# Shaping a minibinder against a response regulatory domain

The target is a response regulatory domain-containing protein from Acidobacteriota, possibly just one domain of it.

Target sequence: MESVRVLLVDDEAALLDLLKKYLERLGYEVDACAAPEDAVACFDADPKRYAVVLTDLTLPGMNGEQLLEHMMGRNPALRAIITSGYPYVPRSKNIVFLQKPFLPKMLAEAIGKVVKKPGA

Starting binder, 93 residues: GNEGLEELLRFLKRIFPPEEFKKYASRVVQAYLLYRDFADDGDAEEAFEELLVKLLKKAKMSDDQIEELIKMAPEDKFDDEDLERIVKEVLNN

Modelled complex:
Amino acid sequence: MESVRVLLVDDEAALLDLLKKYLERLGYEVDACAAPEDAVACFDADPKRYAVVLTDLTLPGMNGEQLLEHMMGRNPALRAIITSGYPYVPRSKNIVFLQKPFLPKMLAEAIGKVVKKPGA
Amino acid sequence: GNEGLEELLRFLKRIFPPEEFKKYASRVVQAYLLYRDFADDGDAEEAFEELLVKLLKKAKMSDDQIEELIKMAPEDKFDDEDLERIVKEVLNN
Repeated sequence: MESVRVLLVDDEAALLDLLKKYLERLGYEVDACAAPEDAVACFDADPKRYAVVLTDLTLPGMNGEQLLEHMMGRNPALRAIITSGYPYVPRSKNIVFLQKPFLPKMLAEAIGKVVKKPGA
Repeated sequence: GNEGLEELLRFLKRIFPPEEFKKYASRVVQAYLLYRDFADDGDAEEAFEELLVKLLKKAKMSDDQIEELIKMAPEDKFDDEDLERIVKEVLNN
């Protein structure tokens, strides 16, 4: 089975590292970015490379919603997960919200559903 | 058991204003939930501890207080239901 690649964006270094380790244990390939500018660069190099983008909502400069708007403009089929410590209502059916703190199995389930049903 | 995480959260609640407490408590609990899956991984432990040190320095705690709190950091396994309760308490406060 081909590996699924995830773009992970979170400016909190501890969460970035721990989430990367967790996703890799689940069998995903992970590109991890602490800054939205780096995530944009990775994504724009190949907009179809990532099966899912997992991003924190609160990022310095460009927030996760703005980040996903950019990426979905380049790949309208992109599926994404936004995480936040605050309540959030997604504006797109392609975006799933996970409020922090979430149990790791909730992330595993959310990603599993997203990658099995790519954006229509 | 779960006393270490609850004591840490109670301490953070005392030293940070409510909005900052919610932000930082959410990050600490999230990091803890992930770190526990890698308890035998020194890099994961270091990541969790660095988060704690960063937050406690923002609160201007002394090096001695930080050292003692880090030693109390939770290493115990939790039942998911206890963690769900703690998460709801953090989000509701």

The target's site pairs a helical face (A14, L15, L18, L19 and Y22) with a stretch running from K100 to K105. Its E12, K21 and R25 add charge, and Y86 sits in a nearby loop. The binder lays helix 2 across this site, flanked by helices 3 and 5.

All structures and effects on binding here are a prediction model's estimates, not measurements. Each design is made from, and compared with, the best so far, called the working design.

## Along the target's helical face

Q: Would one expect Y35W with L51A to bind less well than the starting design?

A: Yes, weaker binding is expected, and both changes are dropped. In helix 2, the binder's Y35 rests on target L18, whereas tryptophan finds no steady partner. In helix 3, alanine keeps L51's contact with target A14 but loses E12. Salt bridges rearrange too, and either change could be responsible.

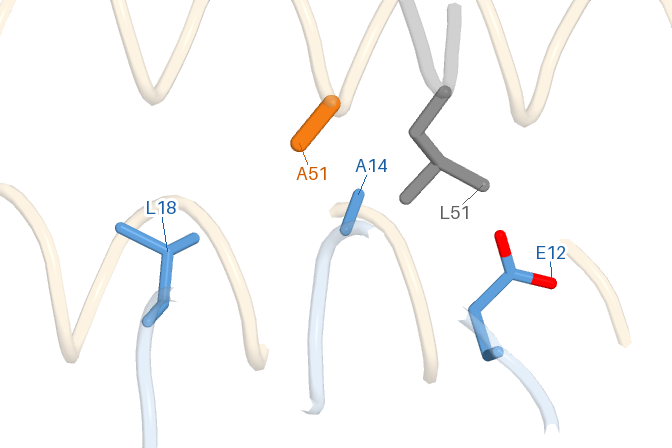
L51A beside target E12, A14 and L18, with the old side chain gray, the new one orange and target residues blue. Throughout, dashed lines are the polar contacts of just the one model drawn; the discussion ignores those that don't recur across predictions.

Q: Could you say whether the binder attaches better after A31L and F38W?

A: No, it is predicted to attach far less well, so neither stays. In helix 2, A31 only grazes target L15 and L18, while F38 lies against K21, Y22 and R25. The enlarged variant cannot be placed reliably. Crowding at either position is plausible.

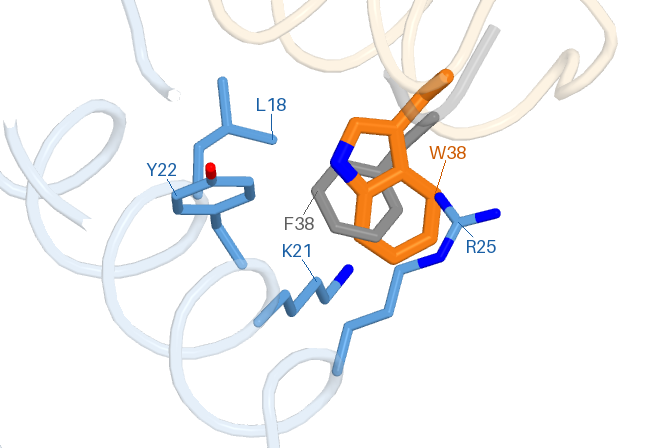
F38W with target L18, K21, Y22 and R25.

Q: My budget covers only improvements. Does A31G with D43E qualify?

A: It doesn't; predicted binding goes down. Glycine skims target L15 and L18 as alanine does. In helix 3, the longer E43 turns a faint contact with target K21 into a salt bridge, but binder L34 loses target P104. Glycine may loosen helix 2, though its effect is not isolated.

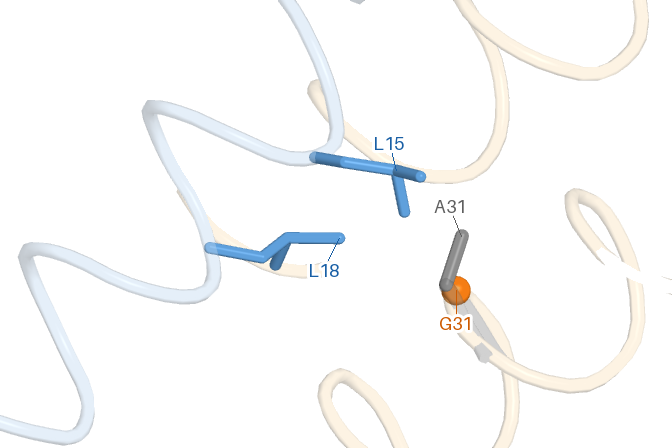
A31G with target L15 and L18.

Q: What consequence do E19N and L34Q have for binding?

A: Modelled binding becomes much weaker, and the starting design stays. Both lie in helix 2, where binder E19 only brushes target Y86, but L34 nestles among target L18, L19, Y22 and P104. No dependable pose remains. A polar amide in that greasy pocket is the likelier cause, although N19 may contribute.

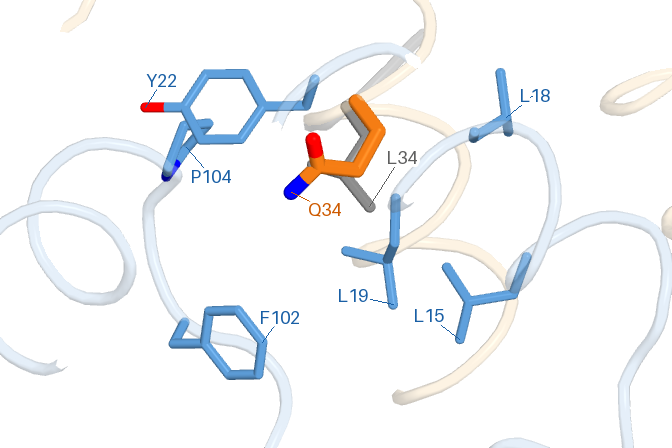
L34Q among target L15, L18, L19, Y22, F102 and P104.

## The proline stretch and the charged rim

Q: Does L33M raise binding?

A: It does in the prediction, and this becomes the working design. Leucine at this helix 2 position contacts target L103 and P104. Methionine keeps both and also reaches P101. Its longer, unbranched side chain probably follows this nonpolar stretch more closely.

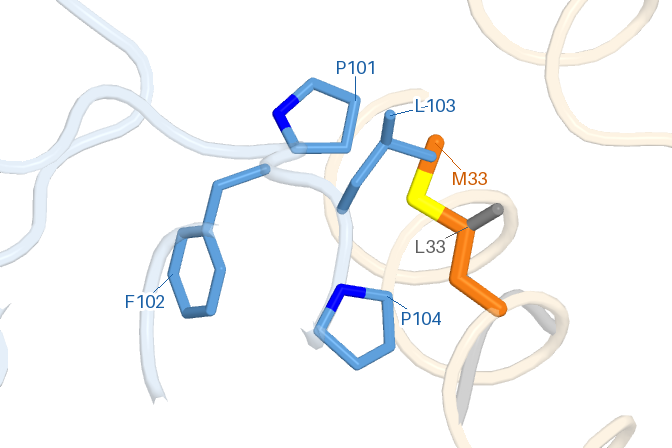
L33M with target P101, F102, L103 and P104.

Q: Would D41E make the binder better?

A: Probably not; it looks worse in the model and is dropped. In the loop after helix 2, D41 forms a salt bridge with target K21. Glutamate keeps it and adds R25, while binder D43 also pairs with K21. These gains don't explain the decline, but exposed salt bridges often bring little because they compete with water.

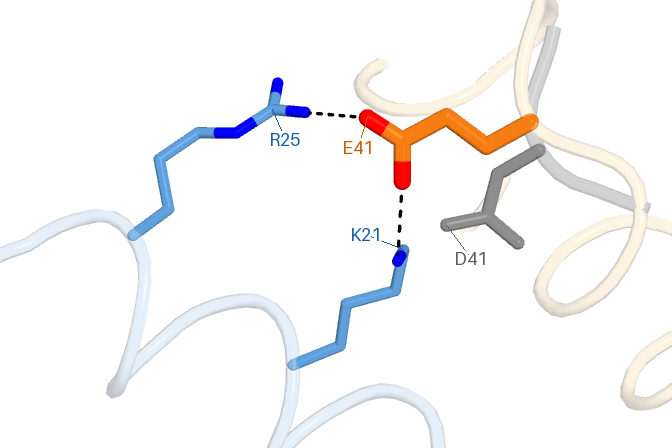
D41E with target K21 and R25.

## Helix 2 and its neighbors

Q: Should one anticipate weaker binding from Q30L with L51F?

A: Yes, far weaker binding is anticipated, and both are discarded. The binder's Q30, in helix 2, sits against target L15, P101 and F102 and hydrogen-bonds to the F102 backbone. Leucine's side chain cannot make that bond, and phenylalanine adds bulk where binder L51 meets target E12 and A14. The variant has no trustworthy pose, and the blame cannot be divided.

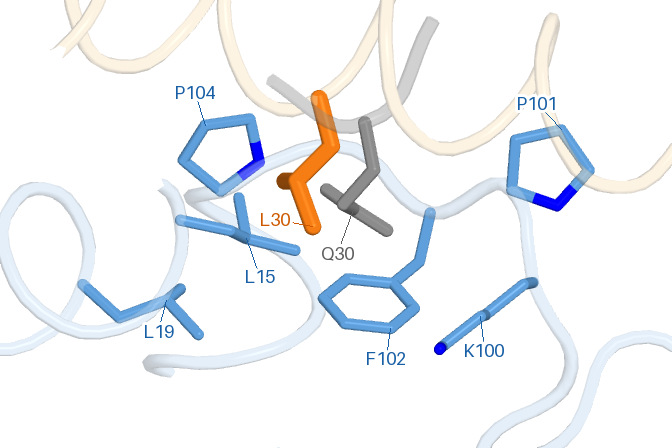
Q30L with target L15, L19, K100, P101, F102 and P104.

Q: Can you tell me whether the binder attaches better after Q30Y alone?

A: No, it is predicted to attach much less well, so glutamine stays. The model again cannot settle on a placement. Tyrosine can hydrogen-bond, but from the tip of a large, rigid ring. Both replacements are consistent with a need for a slim polar side chain that reaches the target's F102 backbone.

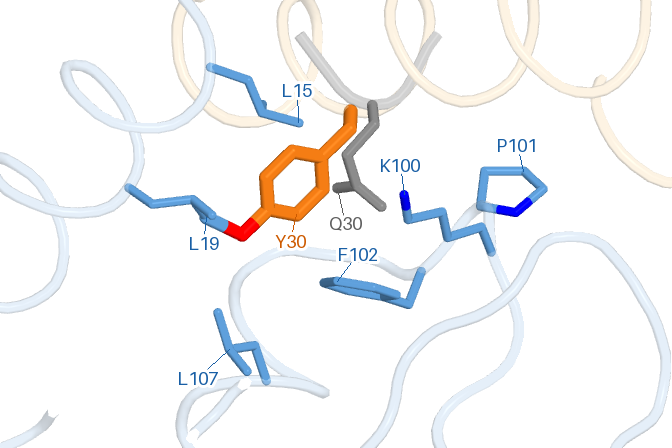
Q30Y with target L15, L19, K100, P101, F102 and L107.

Q: If I can only pay for better binding, does V29R with A31E qualify?

A: It doesn't; computed binding falls steeply. In helix 2, V29 leans on target P101, and A31 faces L15 and L18. With both charged, no convincing complex emerges. Burying charge against these nonpolar surfaces is probably costly.

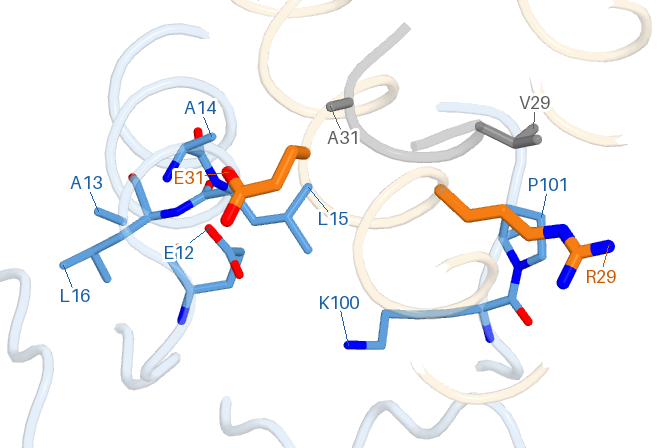
A31E and V29R, laid onto the earlier design's pose, near target E12, A14, L15, K100 and P101.

Q: What do S26T and F38M do to binding?

A: Predicted binding becomes stronger, and both join the working design. In helix 2, threonine settles against target K100, which serine hardly reaches. Methionine retains F38's contacts with target K21, Y22 and R25 and adds L18, perhaps because it bends where a ring cannot.

Nearby, binder D40 pairs with target R25 and binder A47 meets L18, while binder D41 loses K21 and some backbone hydrogen bonds disappear. Neither change can claim the gain alone.

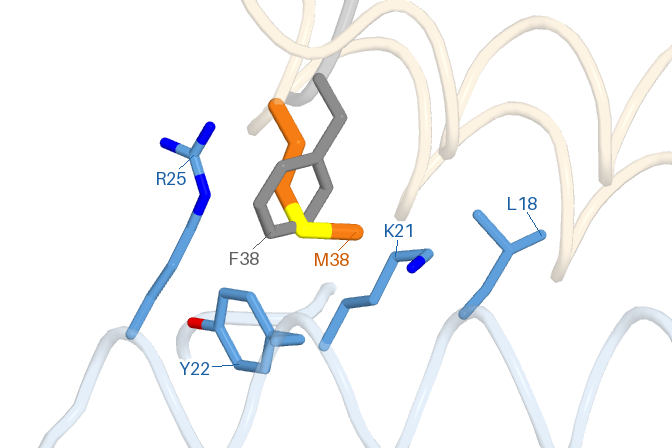
F38M with target L18, K21, Y22 and R25.

Q: Do P17G and V29I raise binding?

A: They do in the model, and both are carried forward. Binder position 17, in a loop, has no steady target contact before or after. Isoleucine sits on target P101 as valine does, and binder L51 loses target E12. The contacts don't explain the gain; fuller coverage of the proline and a more relaxed loop are both possible.

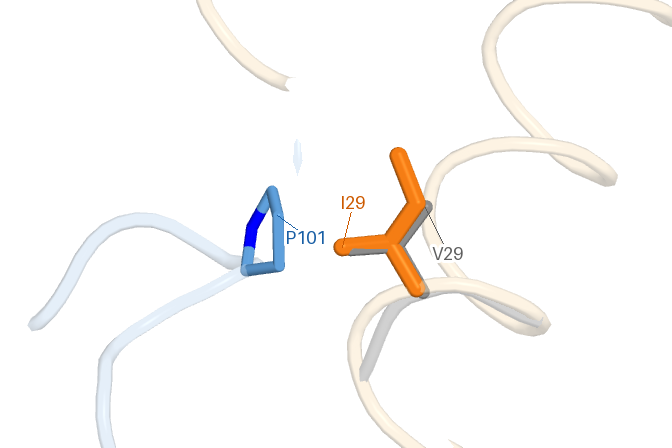
V29I with target P101.

## Around the edges of the interface

Q: Would A44V improve the binder?

A: Probably not; its predicted binding looks worse, so alanine stays. In helix 3, A44 lightly touches target L18 and K21, while valine presses on L18. That closer contact doesn't account for the loss, though valine's branched shape suits helices poorly and may crowd this spot.

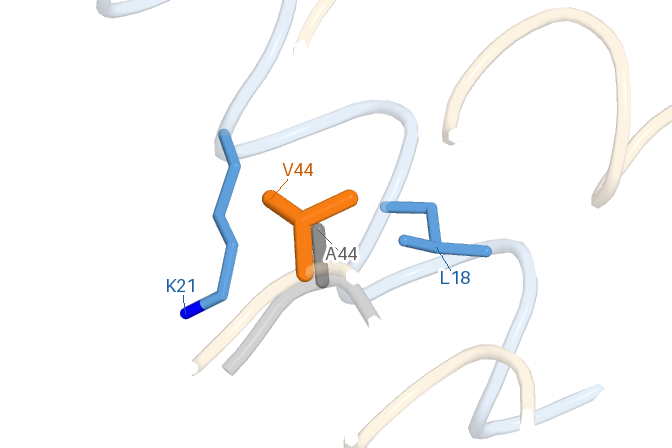
A44V with target L18 and K21.

Q: Would one expect D80F to bind less well than the working design?

A: Yes, much weaker binding is expected, and it is dropped. In helix 5, D80 lies against target L103 and forms a salt bridge with K105. Phenylalanine holds neither. Binder V87 and L91 also leave target P101, and binder K22 leaves Y86, despite new contacts at target K21 and R25. The aspartate seems to anchor this flank.

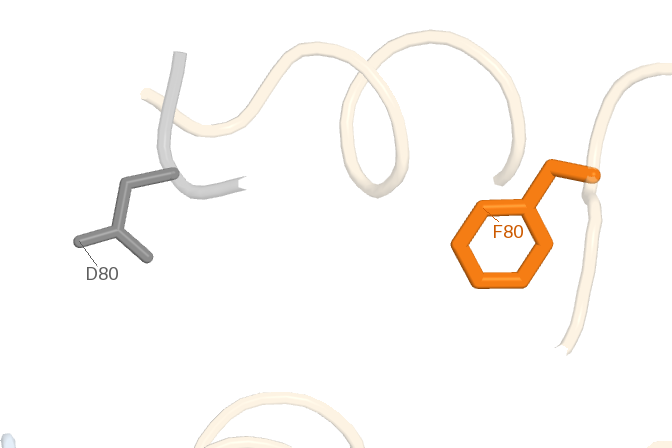
D80F, with the old binder laid onto the new pose and no target residue close enough to draw.

Q: Could you say whether the binder attaches better after D37E?

A: No, it is predicted to attach about as before, so D37 stays. This helix 2 residue contacts target P104, and glutamate also reaches Y22. The charge is the same, and the extra reach apparently adds little.

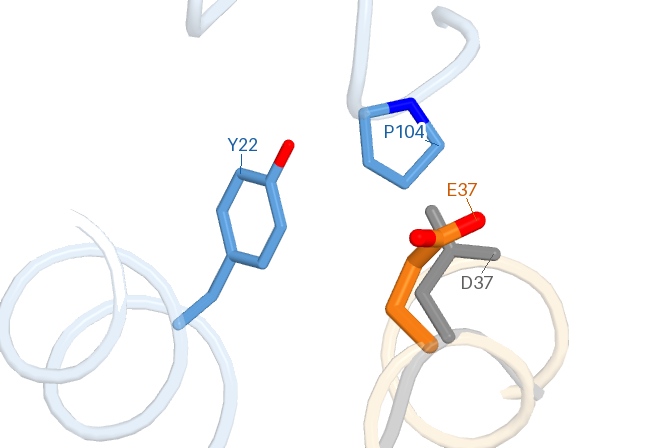
D37E with target Y22 and P104.

Q: On a budget for improvements only, does E19Q qualify?

A: It doesn't; computed binding is flat, and glutamate stays. In the working design, binder E19 hydrogen-bonds to target Y86, whereas glutamine only grazes it. That peripheral bond appears to matter little.

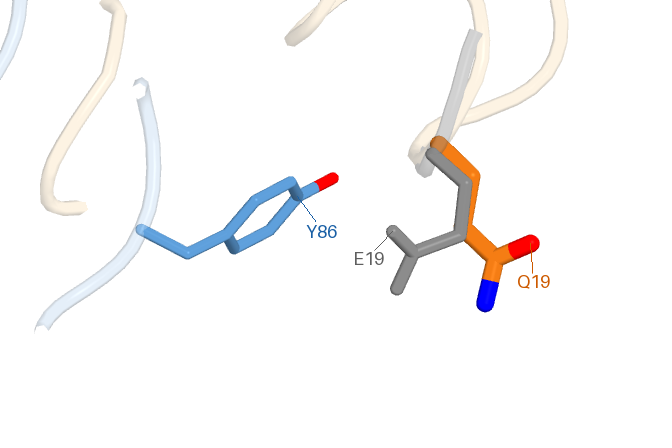
E19Q with target Y86.

Q: What consequence does I29V with E84K have for binding?

A: Predicted binding becomes weaker, so neither is kept. The restored valine still rests on target P101. In helix 5, E84 contacts target L103, but lysine has no steady partner. Repulsion from target K105 or thinner coverage of P101 could be at fault.

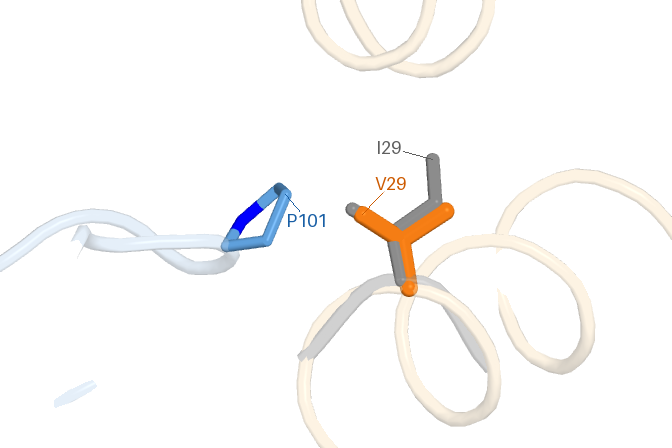
I29V with target P101.

## The whole interface

The best design carries P17G, S26T, V29I, L33M and F38M. It is predicted to bind far better than the start, with a confidently modelled interface.

Final sequence: GNEGLEELLRFLKRIFGPEEFKKYATRVIQAYMLYRDMADDGDAEEAFEELLVKLLKKAKMSDDQIEELIKMAPEDKFDDEDLERIVKEVLNN

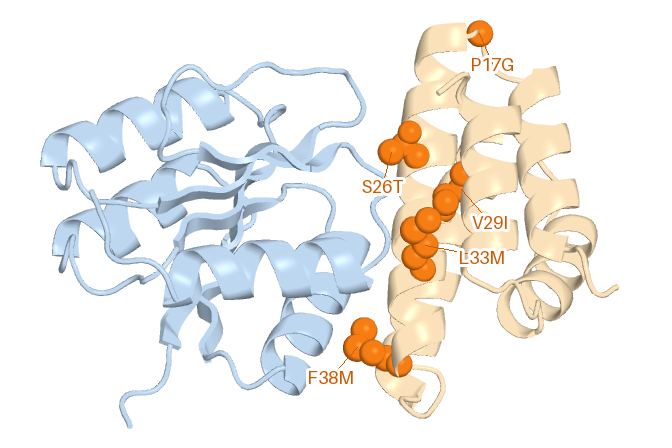
The final complex, target pale blue and binder pale orange, with side chains that differ from the start as orange spheres.

The predictions favor a largely nonpolar helix 2 around a polar anchor, Q30, bonded to the target's F102 backbone. They favor methionine at binder position 33 along target P101, L103 and P104, and leucine at 34 among target L18, L19, Y22 and P104. Binder T26, I29 and M38 suit target K100, P101 and the helical face respectively, though their support comes from paired changes, as does the case for L34 and A31.

On the flanks, the favored design keeps binder D80 paired with target K105, binder E84 against target L103, and binder V87 and L91 on target P101. Binder R27 and K54 complement target E12, and binder D40 pairs with target R25.

The predictions discourage replacing binder Q30 or D80 with an aromatic ring, putting valine at 44, or lengthening acids simply to add salt bridges at target K21 and R25. Less certainly, they argue against charge at binder 29, bulk or charge at 31, polarity at 34 and tryptophan at 38.